Biochemist: Which surface of the nucleotidyltransferase from Microbacteriaceae does this small helical binder cover? The target chain, possibly one domain of the full protein, reads: MTTLIEPDIVALWLVDEVPVRLVWRGERWRASDVPTRIGSRPEDLWHPALTHPVEPWTGWRLQATSARGETLMFEVRQAGDGAWHLLRAFD
The 92-residue binder we start from, our first template, reads: PSIAEWAERLVRRLEELPPEERRRLLEESRPFLTSPEILDRAFEEAFDVLVRFIAEAQAAGDRKKARKLATIHGEVNETFGRFRREFRAAAQ

Predicted structure:
Amino acid sequence: MTTLIEPDIVALWLVDEVPVRLVWRGERWRASDVPTRIGSRPEDLWHPALTHPVEPWTGWRLQATSARGETLMFEVRQAGDGAWHLLRAFD
Amino acid sequence: PSIAEWAERLVRRLEELPPEERRRLLEESRPFLTSPEILDRAFEEAFDVLVRFIAEAQAAGDRKKARKLATIHGEVNETFGRFRREFRAAAQ
Repeated sequence: MTTLIEPDIVALWLVDEVPVRLVWRGERWRASDVPTRIGSRPEDLWHPALTHPVEPWTGWRLQATSARGETLMFEVRQAGDGAWHLLRAFD
Repeated sequence: PSIAEWAERLVRRLEELPPEERRRLLEESRPFLTSPEILDRAFEEAFDVLVRFIAEAQAAGDRKKARKLATIHGEVNETFGRFRREFRAAAQ
């Protein structure tokens, strides 16, 4: 059973362009692994429906742990208006 | 005012402004951020205020306000990130 997950707004704290903390659903999470960028170089994500390449490196995947000790994987992206959105959260 | 009070005032001012004026206000904060330590504290305080305001807007069901605040959060991240890079470059 797949639950529809609406994109949530997340707040990210980045140091040297790397996320180190995030806030989601009012809870604070700290990165607990080395975050990796998600997205692509133009050649990797070109799509026939697009008239130009997709912007590279528009998001992050990171493991983060809450103060309560819960650990999840987060995939987040930055929208064109600068807001960060959660793509997925999973264990 | 303390850094925490300064940060709250900054975010409340940003909330009232259109995008171009927000950009200008953020640039005008640079002279007050005199060291990397002060910059990081100021950013942490502004981050905490924005998190609280976003949560309040979401609880009120005000999706438009929550989205505006999320956009402001991204702008603060970008601008303060640039300030941090400037400090690193100056230290090399």

Structural biologist: It covers a mostly stranded face. One strand supplies A11, L12, W13 and L14, with R21, V23 and R28 beside it and Q78, A79, G82, A83, W84 and H85 on another stretch. Loops add E6, I9, V10, D16, E17, R25, G26 and D81. So the target offers greasy patches, a basic patch around R21, R25 and R28, and scattered acids. Structures and verdicts here are all computed; nothing was measured, and whether any design really binds is unknown.

Biochemist: The first trial pairs D40E, on the binder's helix 3, with R67Y, on helix 4. Assuming the double variant were built, would it beat the template at binding the target?

Structural biologist: Probably not; it is predicted to fall short. The starting template has no modelled placement on the target that we can trust, and neither does the variant, so we can't say what D40 or R67 touches before or after. D40E keeps the negative charge on a longer side chain, while R67Y trades a positive charge for an aromatic ring. Contacts explain nothing here, and the blame can't be divided. The template stays as it was.

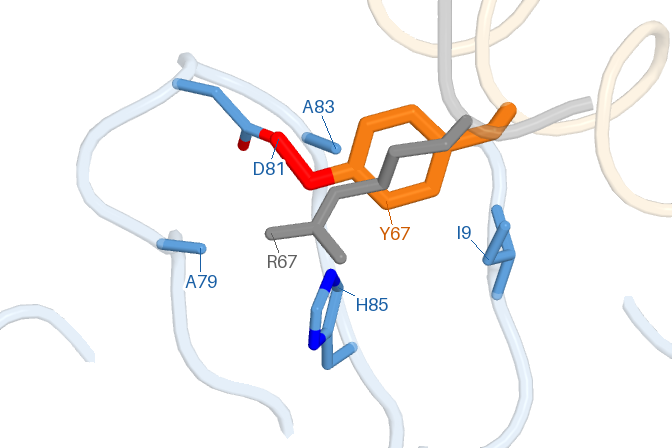
R67Y in close-up, with the old side chain in gray, the new one in orange and target residues I9, A79, D81, A83 and H85 in blue. Here and below, any dashes link polar atoms that lie close in one sampled model; the text counts only contacts that most of the models share.

Biochemist: Next, two changes on helix 3 of the starting design: F47Y, which adds a hydroxyl to an aromatic ring, and V51A, which trims a greasy side chain. Which direction does the predicted affinity for the target move?

Structural biologist: Nowhere; it stays put, as far as the model can tell. The template's own contacts remain unreadable, but the variant does settle into a credible pose. There Y47 lies against the target's W13, R21 and V23 and hydrogen-bonds to the backbone of L22, while A51 rests on V23. An aromatic ring plausibly suits this mix of greasy and basic residues, with or without the hydroxyl. Being level, the pair isn't carried forward.

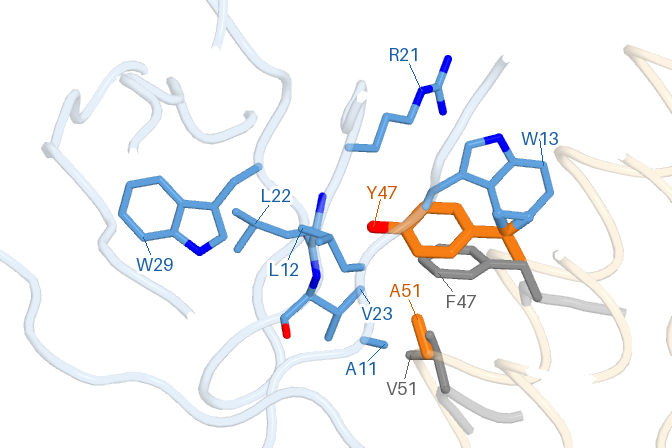
F47Y and V51A in close-up, with target residues A11, L12, W13, R21, L22, V23 and W29.

Biochemist: Now D40E by itself, still on the starting design. Does the variant hold on to the target more tightly?

Structural biologist: Seemingly not; its predicted grip loosens. Neither version has a pose worth reading, so no contact accounts for it. The charge is unchanged and only the length differs, which suggests that position 40 is sensitive to size, though we can't see why. D40 stays in the template.

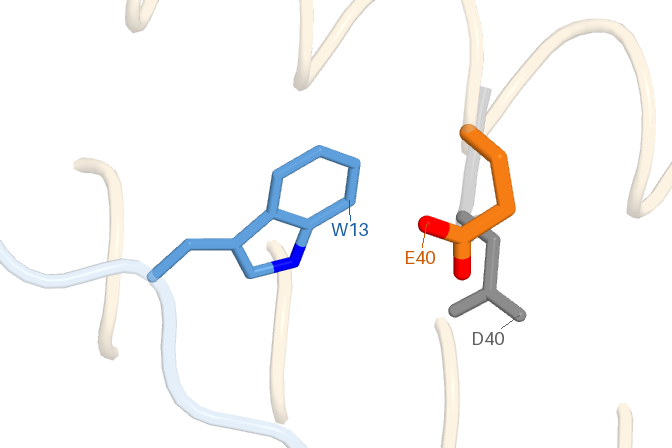
D40E in close-up, with target residue W13.

Biochemist: And R67Y by itself, on the same template. Is the predicted binding to the target lower or higher afterwards?

Structural biologist: Lower. So each half of that first pair is unfavorable alone in this background. Once more there is no dependable pose before or after, so we can't tell what the arginine was doing or what the tyrosine fails to do. The loss of a positive charge may matter, but that is only a guess. R67 stays for now.

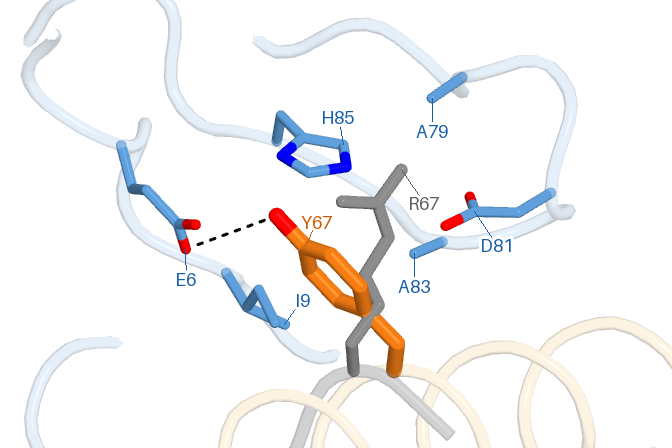
R67Y in close-up, with target residues E6, I9, A79, D81, A83 and H85.

Biochemist: Further along helix 4 there is N77R, a neutral amide exchanged for a long, positively charged side chain. Should it be considered a gain-of-binding variant?

Structural biologist: No, it is predicted to lose binding. The contacts of N77 and R77 are both unresolved, so the structure offers no explanation. The added bulk and charge may be poorly accommodated, but that rests on chemistry alone. The template keeps N77.

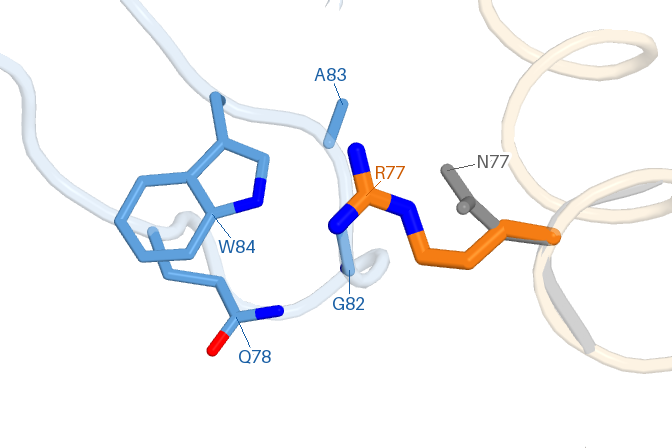
N77R in close-up, with the old binder laid onto the new pose and target residues Q78, G82, A83 and W84.

Biochemist: R84G comes next, near the end of helix 4. Assuming it were built, would it beat the template at binding the target?

Structural biologist: Probably not; the model expects it to fall short. No reliable contacts exist for either R84 or G84. Glycine removes the whole charged side chain and also tends to make a helix more flexible, so the harm could lie in the binder itself rather than at the interface. R84 is retained.

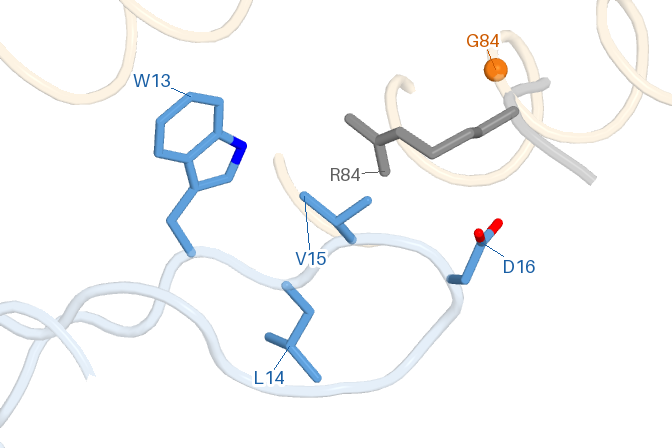
R84G in close-up, with target residues W13, L14, V15 and D16.

Biochemist: Back on helix 3, I54V shaves one carbon off a greasy side chain. Which direction does the predicted affinity move?

Structural biologist: Downward. That is a plain loss for a small edit, and with no trustworthy pose on either side, the contacts can't explain it. Slightly poorer greasy packing is a reasonable suspicion, whether within the binder or against the target. I54 stays.

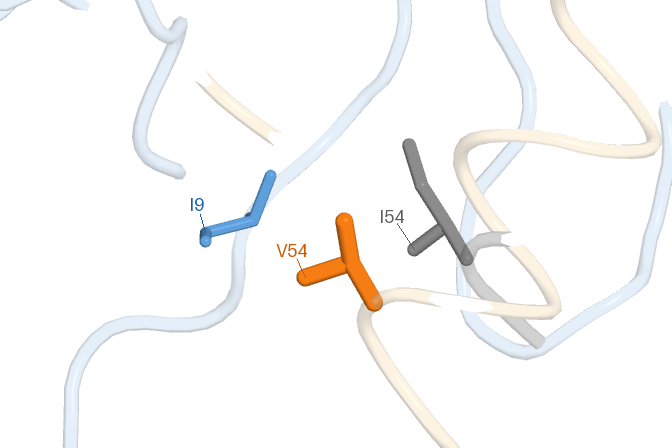
I54V in close-up, with target residue I9.

Biochemist: The next trial joins two helix 4 changes on the starting design: T71V, a polar side chain made greasy, and G81A, a glycine given a methyl group. Does the variant hold on to the target more tightly?

Structural biologist: Seemingly yes, by prediction, and plainly so. The old contacts are unknown, but the new pose is credible: V71 sits against the target's D81, while A81 makes no lasting contact with the target. Alanine favors helix more than glycine does, so G81A may help by firming up the binder. The two came together, so neither can claim the credit. Both T71V and G81A enter the template.

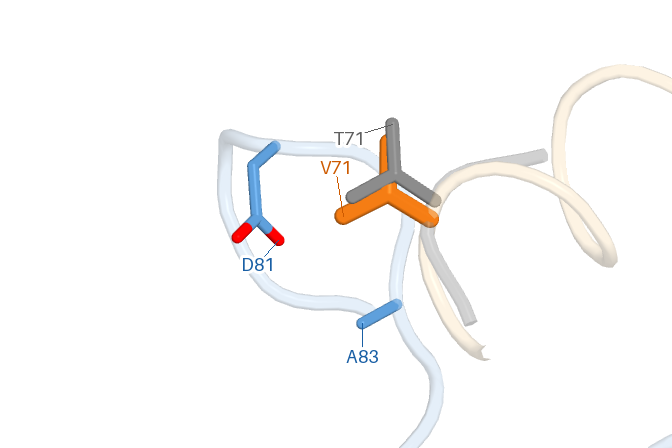
T71V in close-up, with target residues D81 and A83.

Biochemist: On that new template, E44F on helix 3 is combined with V71T, which undoes one of the changes just adopted. Is predicted binding lower or higher?

Structural biologist: Lower, and by a wide margin. In the template, E44 lies against W13 and forms a salt bridge with R21, and V71 rests on D81. The variant has no pose we can trust. Phenylalanine can't offer R21 a negative charge, which probably hurts, but the reversal at 71 may contribute too. The template keeps E44 and V71.

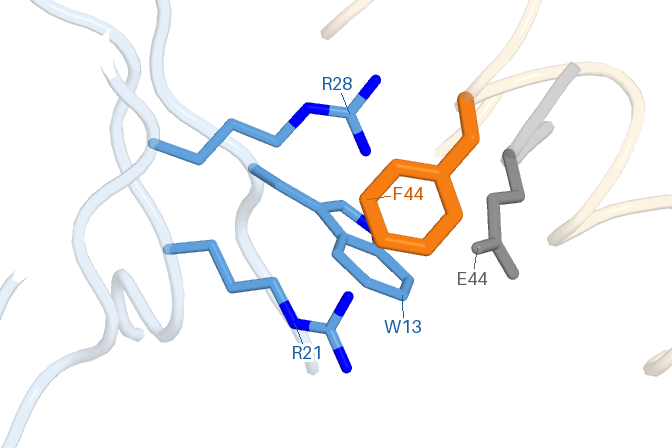
E44F in close-up, with target residues W13, R21 and R28.

Biochemist: F43L on helix 3 now comes with R63S at the start of helix 4. Should the pair be considered gain-of-binding?

Structural biologist: No, it is predicted to lose binding heavily. In the template, F43 packs against the target's W13, and R63 pairs with E6 through a salt bridge. The variant's placement can't be trusted. Leucine gives up the aromatic ring facing W13 and serine gives up the charge facing E6, so either loss could be responsible. F43 and R63 remain.

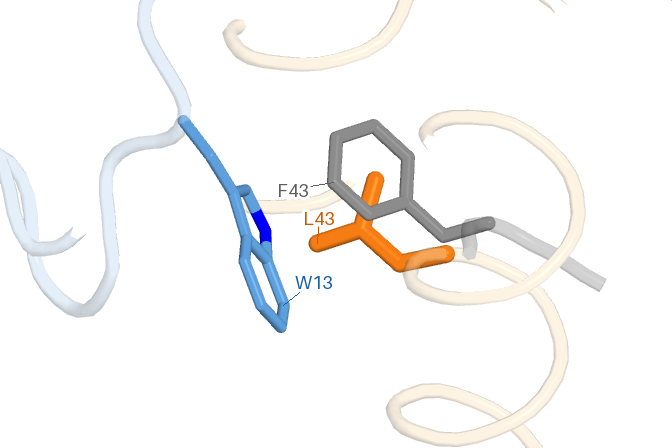
F43L in close-up, with target residue W13.

Biochemist: R67Y returns, this time on the template carrying T71V and G81A. Assuming it were built, would it beat that template?

Structural biologist: Most likely, yes, according to the prediction. R67 has a salt bridge with D81 and touches H85. Y67 swaps the salt bridge for a hydrogen bond to D81, keeps H85 and adds I9 and A83. There are costs elsewhere: E44 loses its salt bridge with R21, and A70 no longer rests on A83. The ring's broader contact may outweigh the lost charge. The same change fell short on the starting design, so its value seems to depend on the background. R67Y joins the template.

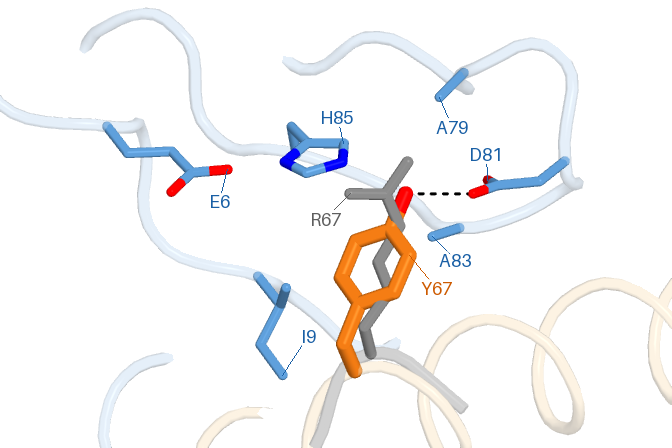
R67Y in close-up on the newer template, with target residues E6, I9, A79, D81, A83 and H85.

Biochemist: Next, D48K on helix 3 with N77E on helix 4. Which direction does the predicted affinity move?

Structural biologist: Downward, steeply. In the template, D48 forms a salt bridge with R28, and the N77 side chain hydrogen-bonds to the backbone of L12. The variant yields no usable pose. A lysine at 48 would put positive charge near R28, a likely source of repulsion, but N77E may share the blame. Both originals stay.

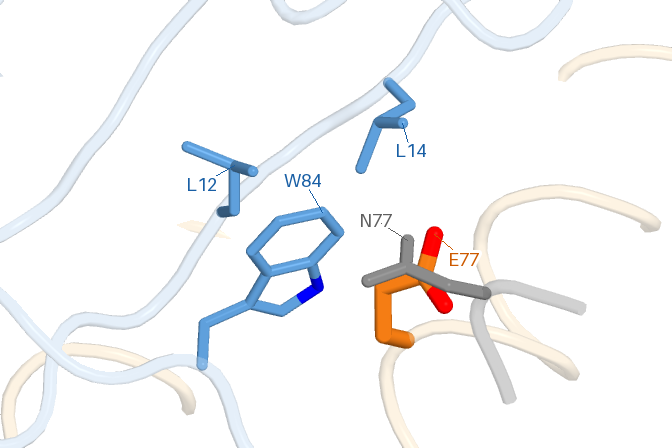
N77E in close-up, with target residues L12, L14 and W84.

Biochemist: Q58N, on helix 3, is paired with A66D, on helix 4. Does this variant hold on to the target more tightly?

Structural biologist: Seemingly not; its predicted grip loosens greatly. Q58 and A66 each only graze I9 in the template, and the variant can't be placed reliably. Such light contacts hardly explain so large a drop. A66D does set a charge near a greasy residue, which may be unwelcome, but the two effects can't be separated. The template is unchanged.

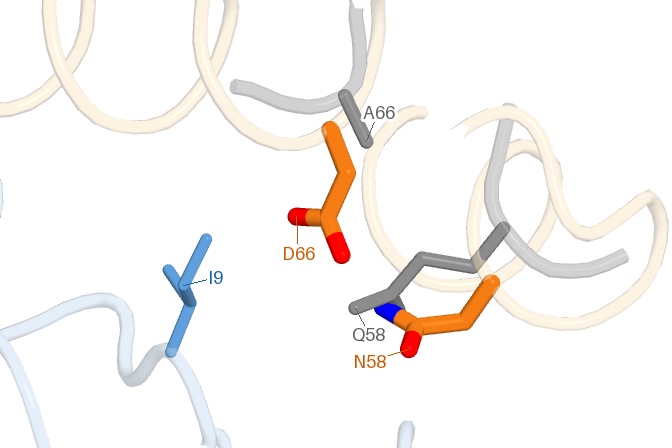
Q58N and A66D in close-up, with target residue I9.

Biochemist: Then Q58R alone, a neutral side chain replaced by a longer, positive one. Is predicted binding lower or higher?

Structural biologist: Lower, again by a lot. The glutamine's slight brush with I9 is all we can see beforehand, and afterwards there is no dependable pose. The size of the fall is out of proportion to that contact, so the cause stays open. Q58 remains.

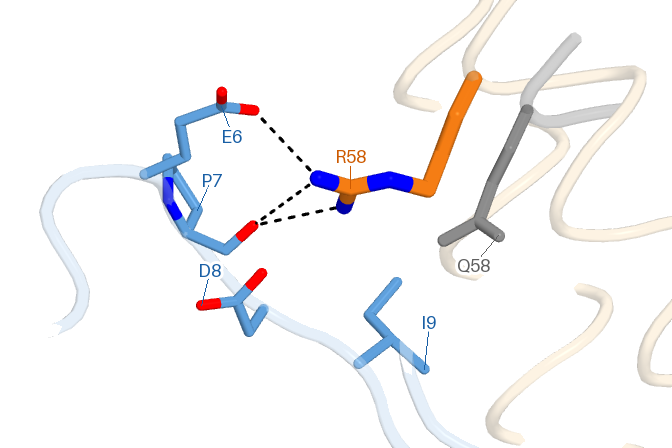
Q58R in close-up, with target residues E6, P7, D8 and I9.

Biochemist: H73N, on helix 4, swaps an aromatic side chain for a smaller amide. Should it be considered a gain-of-binding variant?

Structural biologist: Yes, it is predicted to gain binding, and by a large step. H73 packs against A11 and L12 and hydrogen-bonds to the backbone of L12. N73 keeps that hydrogen bond and A11 but gives up the packing on L12. Meanwhile E44 regains its salt bridge with R21, F47 reaches R21, and N77 hydrogen-bonds to the backbone of L14. Perhaps the smaller side chain lets the two helices sit better. H73N joins the template.

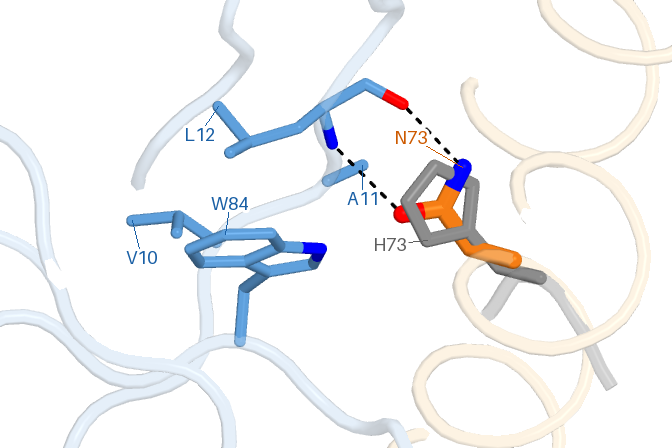
H73N in close-up, with target residues V10, A11, L12 and W84.

Biochemist: On this template, E44D keeps the acid but shortens it. Assuming it were built, would it beat the template?

Structural biologist: Probably not; it is expected to fall short. E44 packs on W13 and R21 as well as pairing with R21. D44 keeps the salt bridge but loses the packing, plausibly because it is shorter. Charge alone seems not to be enough here, so E44 stays.

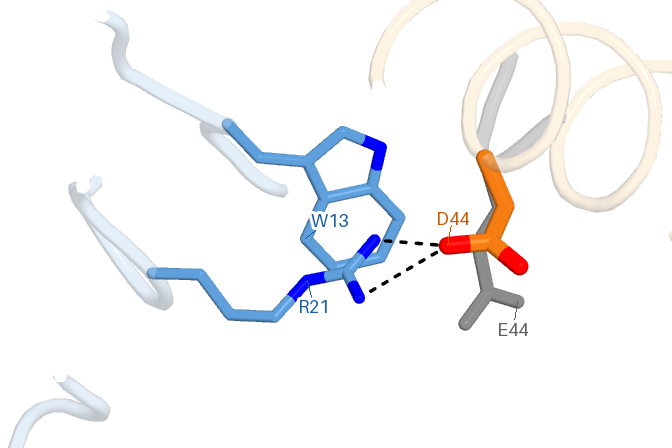
E44D in close-up, with target residues W13 and R21.

Biochemist: A70L, on helix 4, enlarges a small greasy side chain. Which direction does the predicted affinity move?

Structural biologist: Downward, and far. A70 rests on I9, while L70 touches both I9 and A11. An extra contact with a much worse result means the contact list doesn't explain the loss. Crowding from the added bulk is a fair inference. A70 stays.

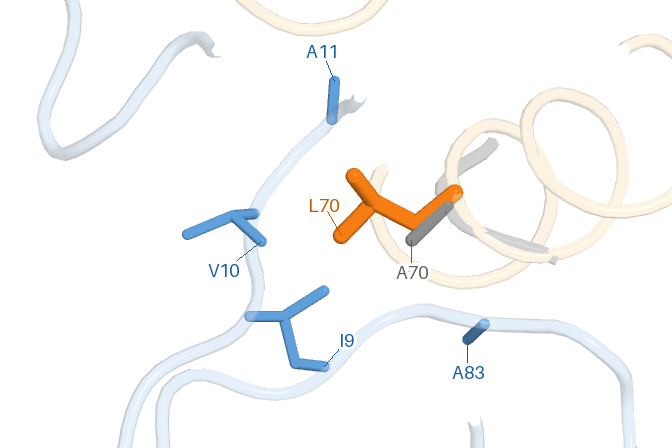
A70L in close-up, with target residues I9, V10, A11 and A83.

Biochemist: F47E, on helix 3, replaces an aromatic ring with an acid. Does the variant hold on to the target more tightly?

Structural biologist: Seemingly not; its predicted grip loosens drastically. F47 packs against A11, L12, W13, R21 and V23, and E47 leaves no pose we can rely on. R21 might welcome an acid, but the greasy neighbors probably wouldn't. F47 is kept.

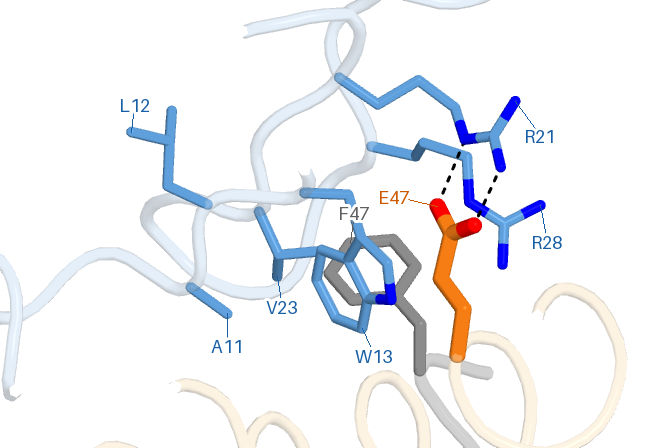
F47E in close-up, with target residues A11, L12, W13, R21, V23 and R28.

Biochemist: Q58R comes back, now alongside E78R on helix 4. Is predicted binding lower or higher?

Structural biologist: Lower, a plain loss. Q58 lightly touches I9, R25 and G26; R58 grazes only I9. E78 has no lasting contact, and R78 just skims Q78 and G82 of the target. N77 also loses its hydrogen bond to the backbone of L14. Added positive charge near R25 may be unhelpful, but the changes came as a pair. Neither is adopted.

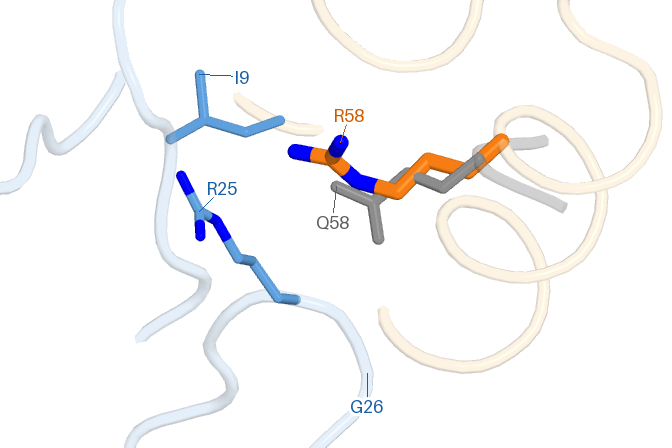
Q58R in close-up, with target residues I9, R25 and G26.

Biochemist: Which design is the overall best, then?

Structural biologist: The one with T71V, G81A, R67Y and H73N, predicted to bind far better than the starting design. Its sequence is: PSIAEWAERLVRRLEELPPEERRRLLEESRPFLTSPEILDRAFEEAFDVLVRFIAEAQAAGDRKKAYKLAVINGEVNETFARFRREFRAAAQ

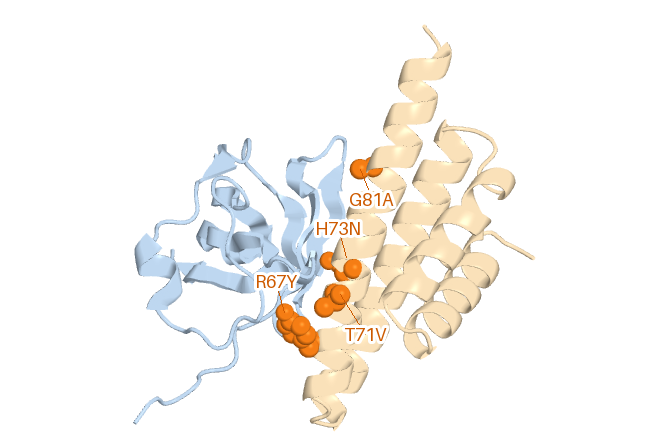
The whole final complex, with the target in pale blue, the binder in pale orange and the side chains that differ from the start as orange spheres.

Biochemist: What does this target want from a binder?

Structural biologist: On helix 3, the predictions favor an aromatic at 47 against W13, V23 and their neighbors: tyrosine came out level when paired with V51A, while glutamate did badly. F43 also packs on W13, though leucine there was tried only alongside R63S. Position 44 wants an acid long enough to pair with R21 and still cover W13. D48 faces R21 and R28, so an acid makes sense, though lysine was tested only with N77E.

On helix 4, Y67 suits I9, A83, D81 and H85, but only in the newer background. A70 should stay small. V71 looks useful beside D81, with its credit shared with G81A. N73 and N77 offer amides to the strand's backbone; arginine at 77 fared worse, and glutamate did too, in company. R63, R85 and R88 pair with E6, E17 and D16, though the last two were never varied.

What to avoid, as the predictions have it: arginine at 58, extra bulk at 70 and a charge in place of the ring at 47. D40, I54 and R84 are also best left alone, for reasons the contacts don't reveal.